The binder covered a largely helical surface of an ArsR-family transcriptional regulator from Leptospiraceae, where helices from near both ends of the chain presented hydrophobic side chains among charged ones.

Target sequence: MREYERMFKALSDKQRLRILALLSRRPLVVNDIKLMLRLSMPTISQHLSILRDADLVLDNKQGRWVEYSIHPQLMDGKSLPSVIYKELKDFFDGDETLNLDFDFLDTINSRTGQVGS

Starting binder, a 71-residue minibinder with two helices: QEEEEEEEEEEARQELVEHLQGLNQAASEVIEEAAENDPEVFEEFERLAAEELRAAIREIKRKRAERKAQQ

The predicted pose of the binder on its target:
């Protein structure tokens, strides 16, 4: 039960839900998440730490960058966290504004000469 | 129109947060009442939480579709 309490607390924030919505489309490096949300690095780091501590996201070092992705436990289809994520994914998939977020990121990365991969 | 869609999604996310806050509170109450030691209470919470969230998302989507139809 404390695991579930921690999960619902981590999900109970608009910015953390938006981070999850972005990561539901693909893994992202921290700087790209920061640009898309237009928040300070300390604020982004705090949100990501809360999500990671609730086992909702994983971090992985990709060279000098840290990349975040949806935690694999959310994909098992049996646990409450995976069932909750499935419902959230359905909600996120209905959000067409995420396409605008990714278009914005691609534009910024093109203008700076950085290819976001 | 794109700004209206972003505001609609922001409102929908806020409404979803309120439901998730309710689930967080319900989990806390189960823990505080020491009901977490009862396997049937655990299974009941898991079932109800999934159903509540599914229903909340359906209702949020329905309200959003109604507002768009009125525009």
């Amino acid at each position: 039960m404390r695991e579930y309490e921690r999960m619902f607390k981590a999900l109970s924030d608009k910015q953390r839900l938006r981070i999850l919505a972005l990561l539901s489309r693909r893994p992202l490096v921290v700087n790209d998440i920061k640009l898309m949300l237009r928040l300070s690095m300390p604020t982004i780091s705090q949100h990501l730490s809360i999500l990671r501590d609730a086992d909702l996201v994983l971090d992985n070092k990709q060279g000098r960058w840290v990349e975040y992705s949806i935690h694999p436990q959310l994909m098992d289809g049996k646990s409450l966290p995976s069932v909750i994520y499935k419902e959230l994914k359905d909600f996120f998939d209905g959000d067409e504004t995420l396409n605008l977020d990714f278009d914005f990121l691609d534009t910024i990365n093109s203008r700076t000469g950085q290819v976001g991969s | 129109q794109e700004e209206e869609e972003e505001e609609e999604e922001e409102e929908a996310r806020q409404e979803l947060v309120e439901h998730l806050q309710g689930l967080n509170q319900a989990a806390s109450e189960v823990i505080e009442e020491a009901a977490e030691n009862d396997p049937e209470v655990f299974e009941e919470f898991e079932r109800l939480a999934a159903e509540e969230l599914r229903a909340a998302i359906r209702e949020i989507k329905r309200k959003r579709a109604e507002r768009k139809a009125q525009q």

Binding was never measured, and all structures and effects described here were computed. Each step mutated the parent, the best design up to that point.

## Step 1: positions 46 and 50

E46->R replaced a glutamate that hydrogen-bonded to target Y4 and touched L80, while A50->P replaced an alanine grazing target L80, V83 and I84. Predicted affinity fell sharply, and no reliable complex emerged. Proline probably disrupted the second helix, although arginine may also have contributed.

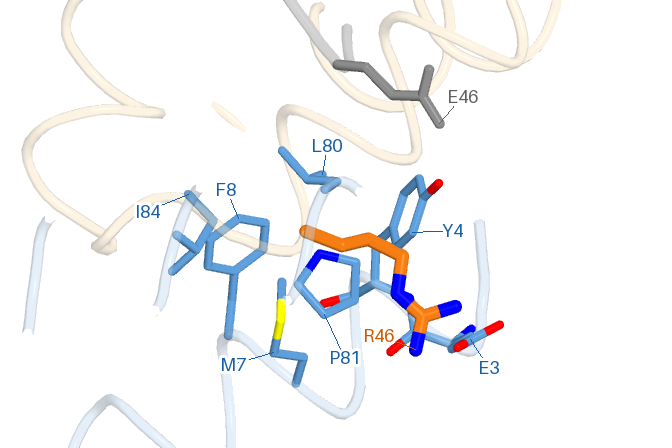
E46->R overlaid on the parent's pose near target Y4 and L80, with the old side chain gray, the new one orange and target residues blue. Here and below, any dashes link polar atoms that lie close in one sampled model; some don't hold up in repeat predictions, and the text doesn't count them.

## Step 2: positions 20 and 60

The binder received L20->P and I60->A. L20 had rested against target F8, L11 and L17, with a backbone hydrogen bond to S12; I60 had only brushed target F91. The pair was predicted to be severely deleterious, leaving the pose uncertain. Proline plausibly both removed hydrophobic packing and distorted the first helix.

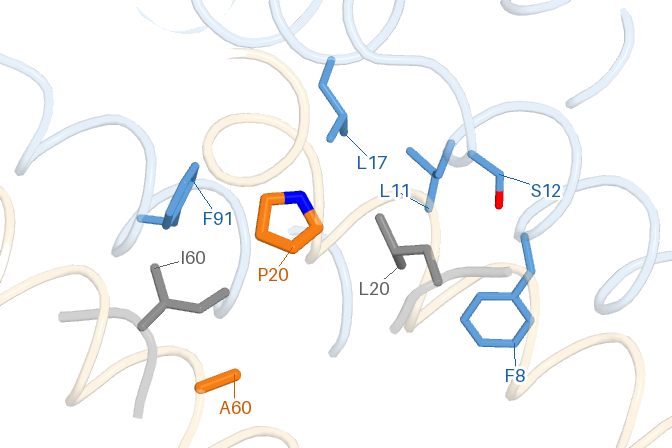
L20->P and I60->A overlaid on the parent's pose, with target F8, L11, L17 and F91.

## Step 3: positions 10 and 42

E10->D shortened a residue salt-bridged to target K14, and F42->I changed one lying against target M1. Predicted affinity increased, and this variant became the parent. Both contacts persisted. Binder R13 now reached target K14, and binder I60 and R64 engaged F91, while binder S28 lost its hydrogen bond to target E5. A small repositioning may explain the gain.

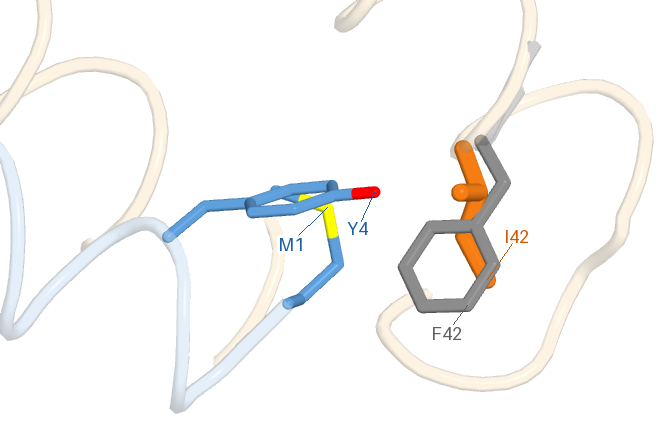
F42->I beside target M1 and Y4.

## Step 4: positions 31 and 45

I31->F altered a contact with target M1, R2 and E5, and F45->D one with target M1, Y4, F8 and L80. The variant was far less likely to bind, by the model. F31 retained only M1, which D45 scarcely reached. Exchanging an aromatic ring for a charge probably suited this hydrophobic patch poorly.

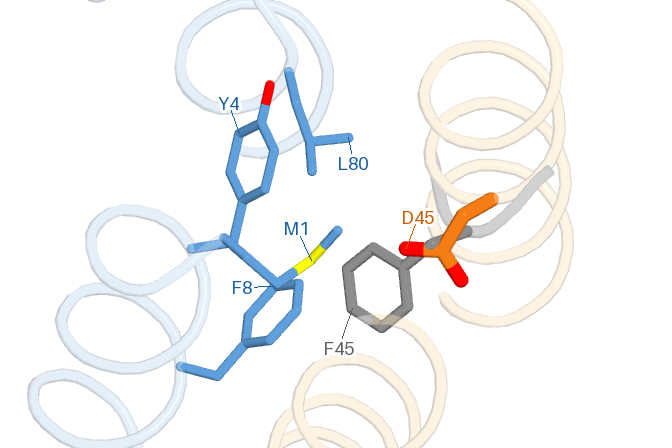
F45->D among target M1, Y4, F8 and L80.

## Step 5: positions 16 and 21

L16->W enlarged a residue touching target L17 and F91, and Q21->Y replaced one with a backbone hydrogen bond to target S12. Together they were predicted to weaken binding greatly. W16 met L17, E87 and L88 but not F91, and both binder Y21 and L20 lacked the bonds to S12. The added bulk may have displaced the helix.

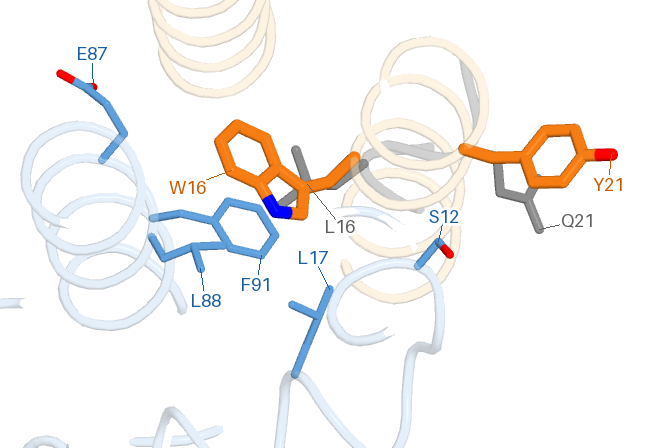
L16->W and Q21->Y with target S12, L17, E87, L88 and F91.

## Step 6: positions 12 and 28

A12->E and S28->D introduced acids where the binder had touched target F91 and skimmed target E5, respectively. The change was predicted to be neutral. E12 still met F91, and D28 lay near the like-charged E5, suggesting that both sites were exposed enough to accept charge. The parent was retained.

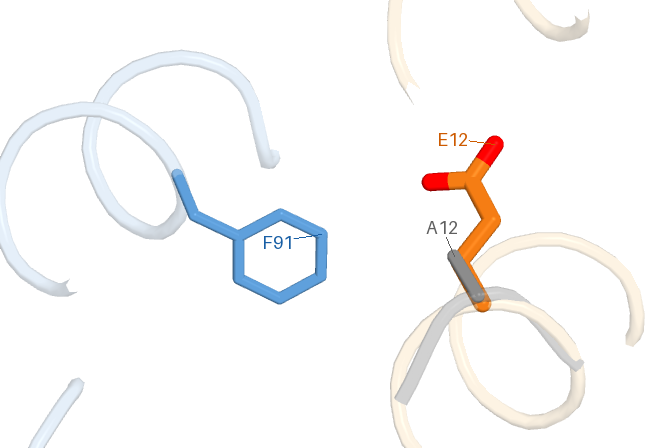
A12->E beside target F91.

## Step 7: positions 49 and 61

A49->G removed a methyl group touching target F8, and K61->E reversed a charge paired with target D90. Predicted affinity decreased steeply. Neither new residue held a stable target contact. Lost packing, glycine's flexibility and the broken salt bridge could each have contributed.

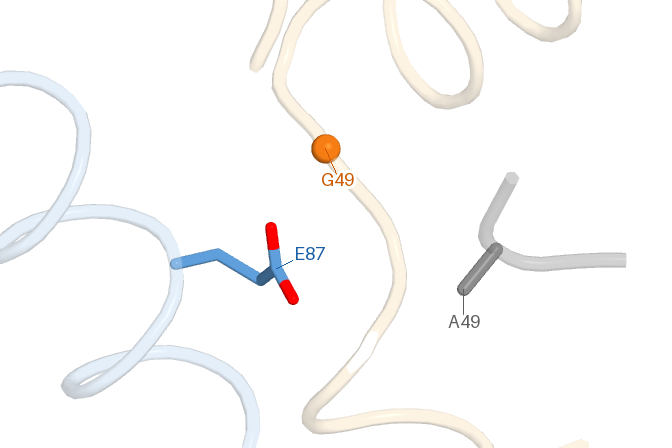
A49->G near target E87, with the parent overlaid on the new pose.

## Step 8: positions 21 and 23

Q21->P changed the residue whose backbone bonded to target S12, and L23->A trimmed a contact with target F8. The pair was predicted to be highly damaging, with no dependable binding pose. A mid-helix proline was a likely cause, possibly compounded by poorer coverage of F8.

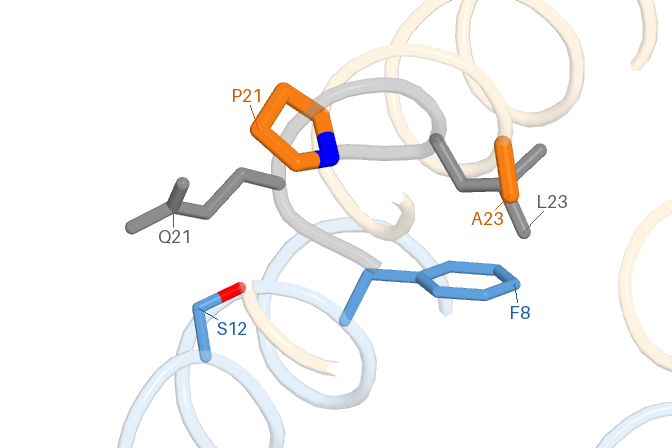
Q21->P and L23->A with target F8 and S12.

## Step 9: positions 12 and 57

A12->Y enlarged a residue touching target F91, while I57->V shortened one touching target E87 and F91. These mutations were predicted to strengthen binding, and both passed into the new parent. Y12 lay against F91, and V57 added target D90 to its contacts, although binder R13 left F91 and L16 left target L17. Aromatic packing or a closer approach of the second helix could have been responsible.

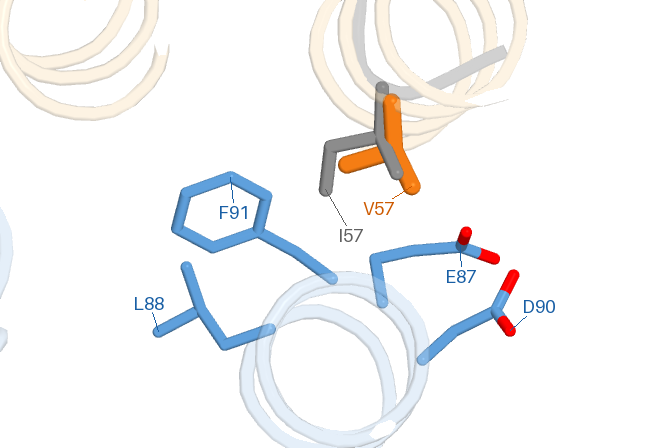
I57->V with target E87, L88, D90 and F91.

## Step 10: positions 20 and 23

L20->G and L23->A stripped back leucines that both touched target F8, with L20 also meeting L11 and L17. The result was predicted to be strongly deleterious, and the binder could not be placed with confidence. As in step 2, removing L20 probably cost both packing and helix stability, though neither step tested it alone.

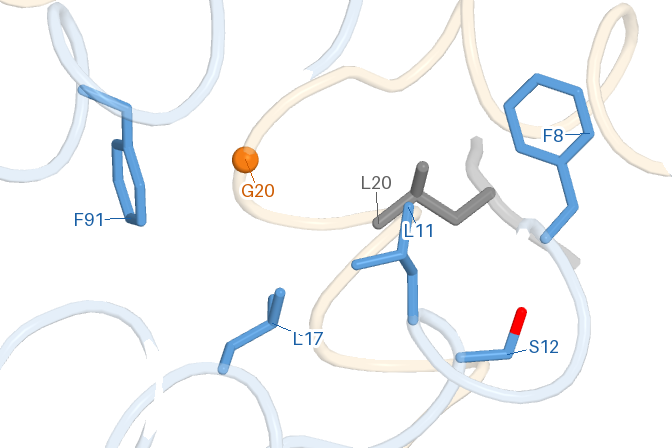
L20->G overlaid on the parent's pose, with target F8, L11, S12 and L17.

## Step 11: positions 13 and 24

R13->K replaced an arginine touching target K14, L17 and R18 and salt-bridged to D95. N24->E replaced an asparagine touching target F8 and K9 and hydrogen-bonded to the backbone of E5. Predicted affinity was essentially unchanged, so the parent stood. Both polar bonds disappeared while most packing survived, suggesting that the packing mattered more.

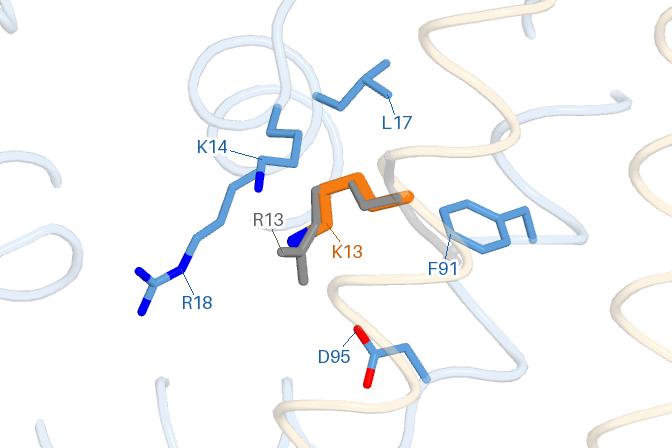
R13->K with target K14, L17, R18 and D95.

## Step 12: positions 10 and 14

D10->E and Q14->L changed neighbors of target K14, to which D10 was salt-bridged. The pair was predicted to be tolerated, but was not adopted. E10 kept the bridge and L14 touched the lysine, so either acid apparently served.

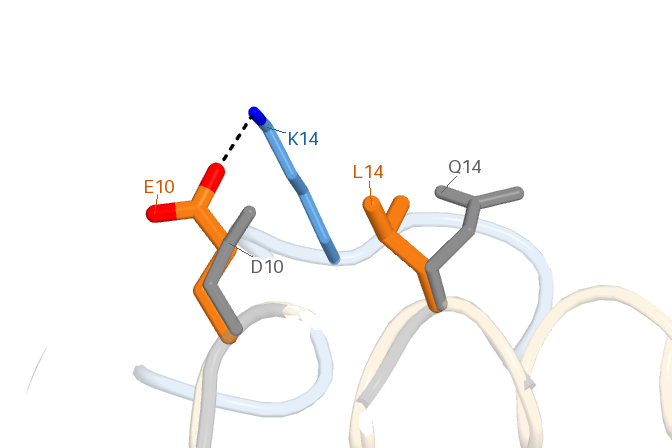
D10->E and Q14->L beside target K14.

## Step 13: positions 5 and 14

E5->N removed a binder charge near target E96, and Q14->D altered a contact with target K14. The variant was about as likely to bind as the parent, by the model, and was set aside. N5 grazed target T97, and D14 formed a salt bridge with K14. Solvent exposure may have muted these seemingly favorable charge changes.

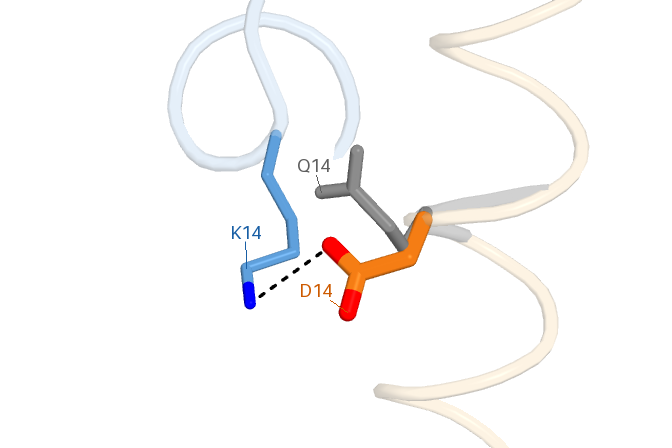
Q14->D beside target K14.

## Step 14: positions 23 and 54

L23->I changed a contact with target F8, and R54->K a salt bridge with target E87. The mutations were predicted to be neutral and were not kept. I23 still covered F8, and K54 touched E87 without the bridge, which therefore seemed dispensable.

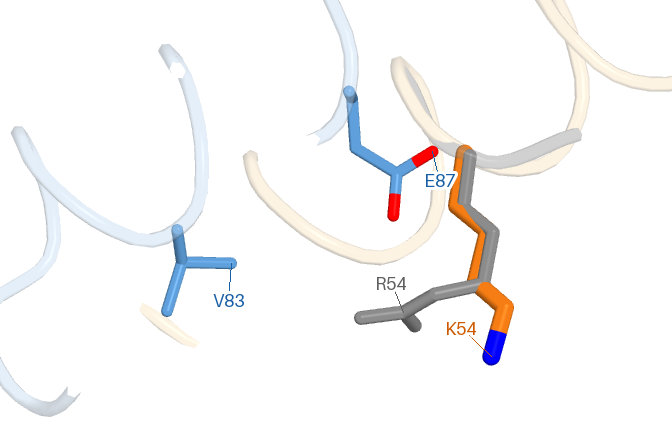
R54->K with target V83 and E87.

## Step 15: positions 16 and 24

L16->V shortened a residue touching target L88 and F91. N24->Q lengthened one touching target F8 and K9 and bonded to the backbone of E5. Predicted affinity held steady, and the parent remained. V16 met target L17 and F91, while Q24 kept its packing and hydrogen-bonded to E5, so these conservative replacements apparently filled similar roles.

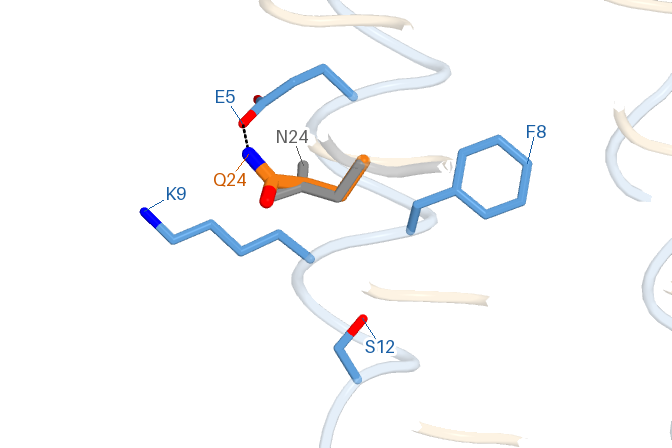
N24->Q with target E5, F8, K9 and S12.

## Step 16: positions 10 and 13

D10->E and R13->K changed residues salt-bridged to target K14 and D95, respectively. This combination was predicted to be tolerated without advantage, leaving the parent in place. E10 preserved its bridge, whereas K13 lost D95 but still touched K14 and L17, again suggesting that the D95 bridge contributed little.

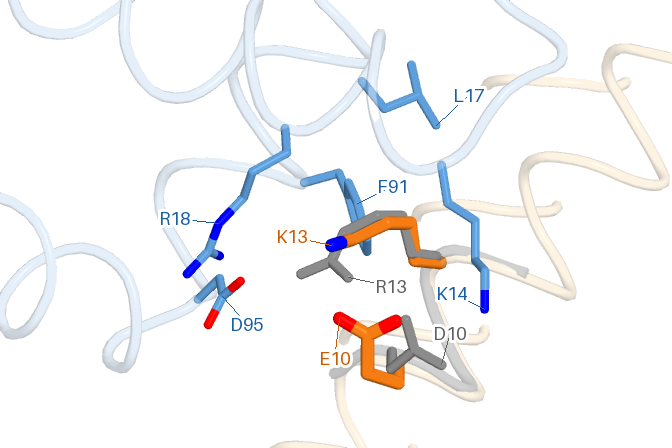
R13->K and D10->E with target K14, L17, R18 and D95.

## Step 17: positions 49 and 57

A49->N altered a contact with target F8 and L80, and V57->I one with target E87, D90 and F91. The pair was predicted to weaken binding drastically, and no trustworthy pose was obtained. Because earlier parents had accommodated I57, the likelier cause was a larger, polar asparagine in a tight hydrophobic site.

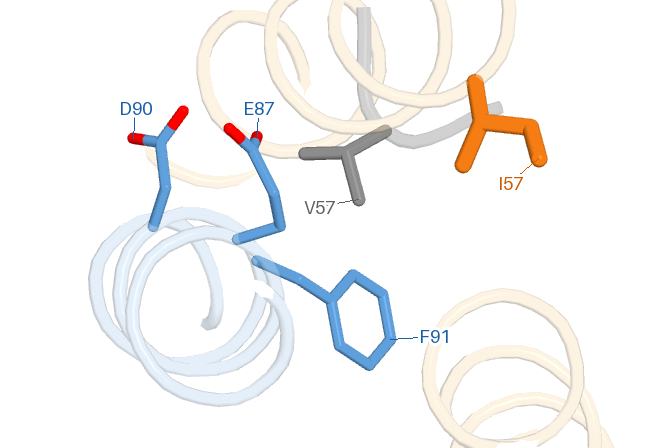
V57->I overlaid on the parent's pose, with target E87, D90 and F91.

## Step 18: positions 27 and 45

A27->M enlarged a residue touching target E5, and F45->L shrank one touching target M1, Y4, F8 and L80. Predicted affinity decreased. M27 reached Y4 and F8, but L45 made no lasting target contact, and binder L20 and Q21 lost their bonds to target S12. Methionine apparently could not substitute for the missing ring, or itself displaced the helix.

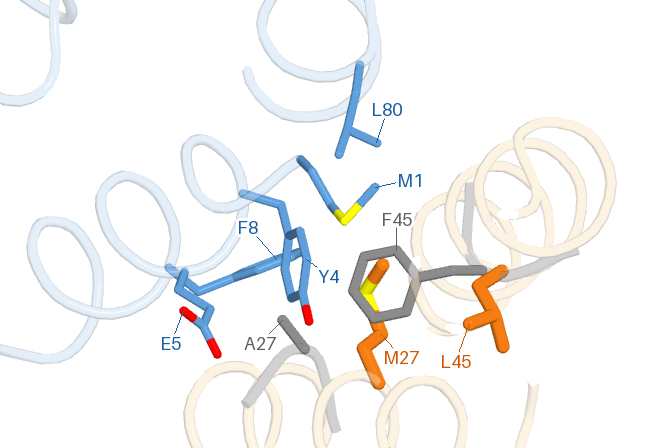
F45->L and A27->M with target M1, Y4, E5, F8 and L80.

## The resulting design

The best design came from step 9 and carried E10->D, A12->Y, F42->I and I57->V. It was predicted to bind far better than the starting design, with a confidently modelled interface.

Final sequence: QEEEEEEEEDEYRQELVEHLQGLNQAASEVIEEAAENDPEVIEEFERLAAEELRAAVREIKRKRAERKAQQ

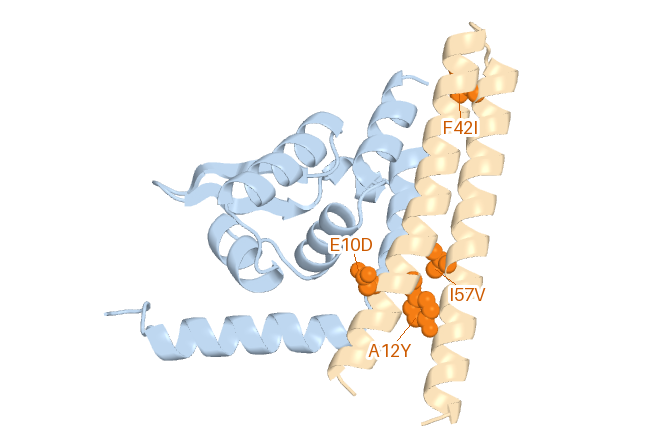
The final complex, with the target pale blue, the binder pale orange and side chains differing from the start as orange spheres.

Because mutations came in pairs, individual preferences remained inferences. The predictions favored hydrophobic coverage of target F8 and its neighbors, using binder leucine at 20, leucine or isoleucine at 23, phenylalanine at 45 and a small alanine at 49. Around target F91, they favored leucine or valine at binder position 16, and tyrosine at 12 together with valine at 57. Isoleucine at 42, against target M1, accompanied the other gain.

Among polar contacts, the predictions supported retaining an acid at binder position 10 for target K14 and, less certainly, E46 for target Y4, K61 for target D90 and the backbone bonds to target S12. Binder positions 5, 13, 14, 24, 28 and 54 accepted substitutions. The predictions disfavored proline or glycine within the helices, large aromatics at 16 and 21 together, loss of the ring at 45 and polar side chains in the hydrophobic patch around target F8.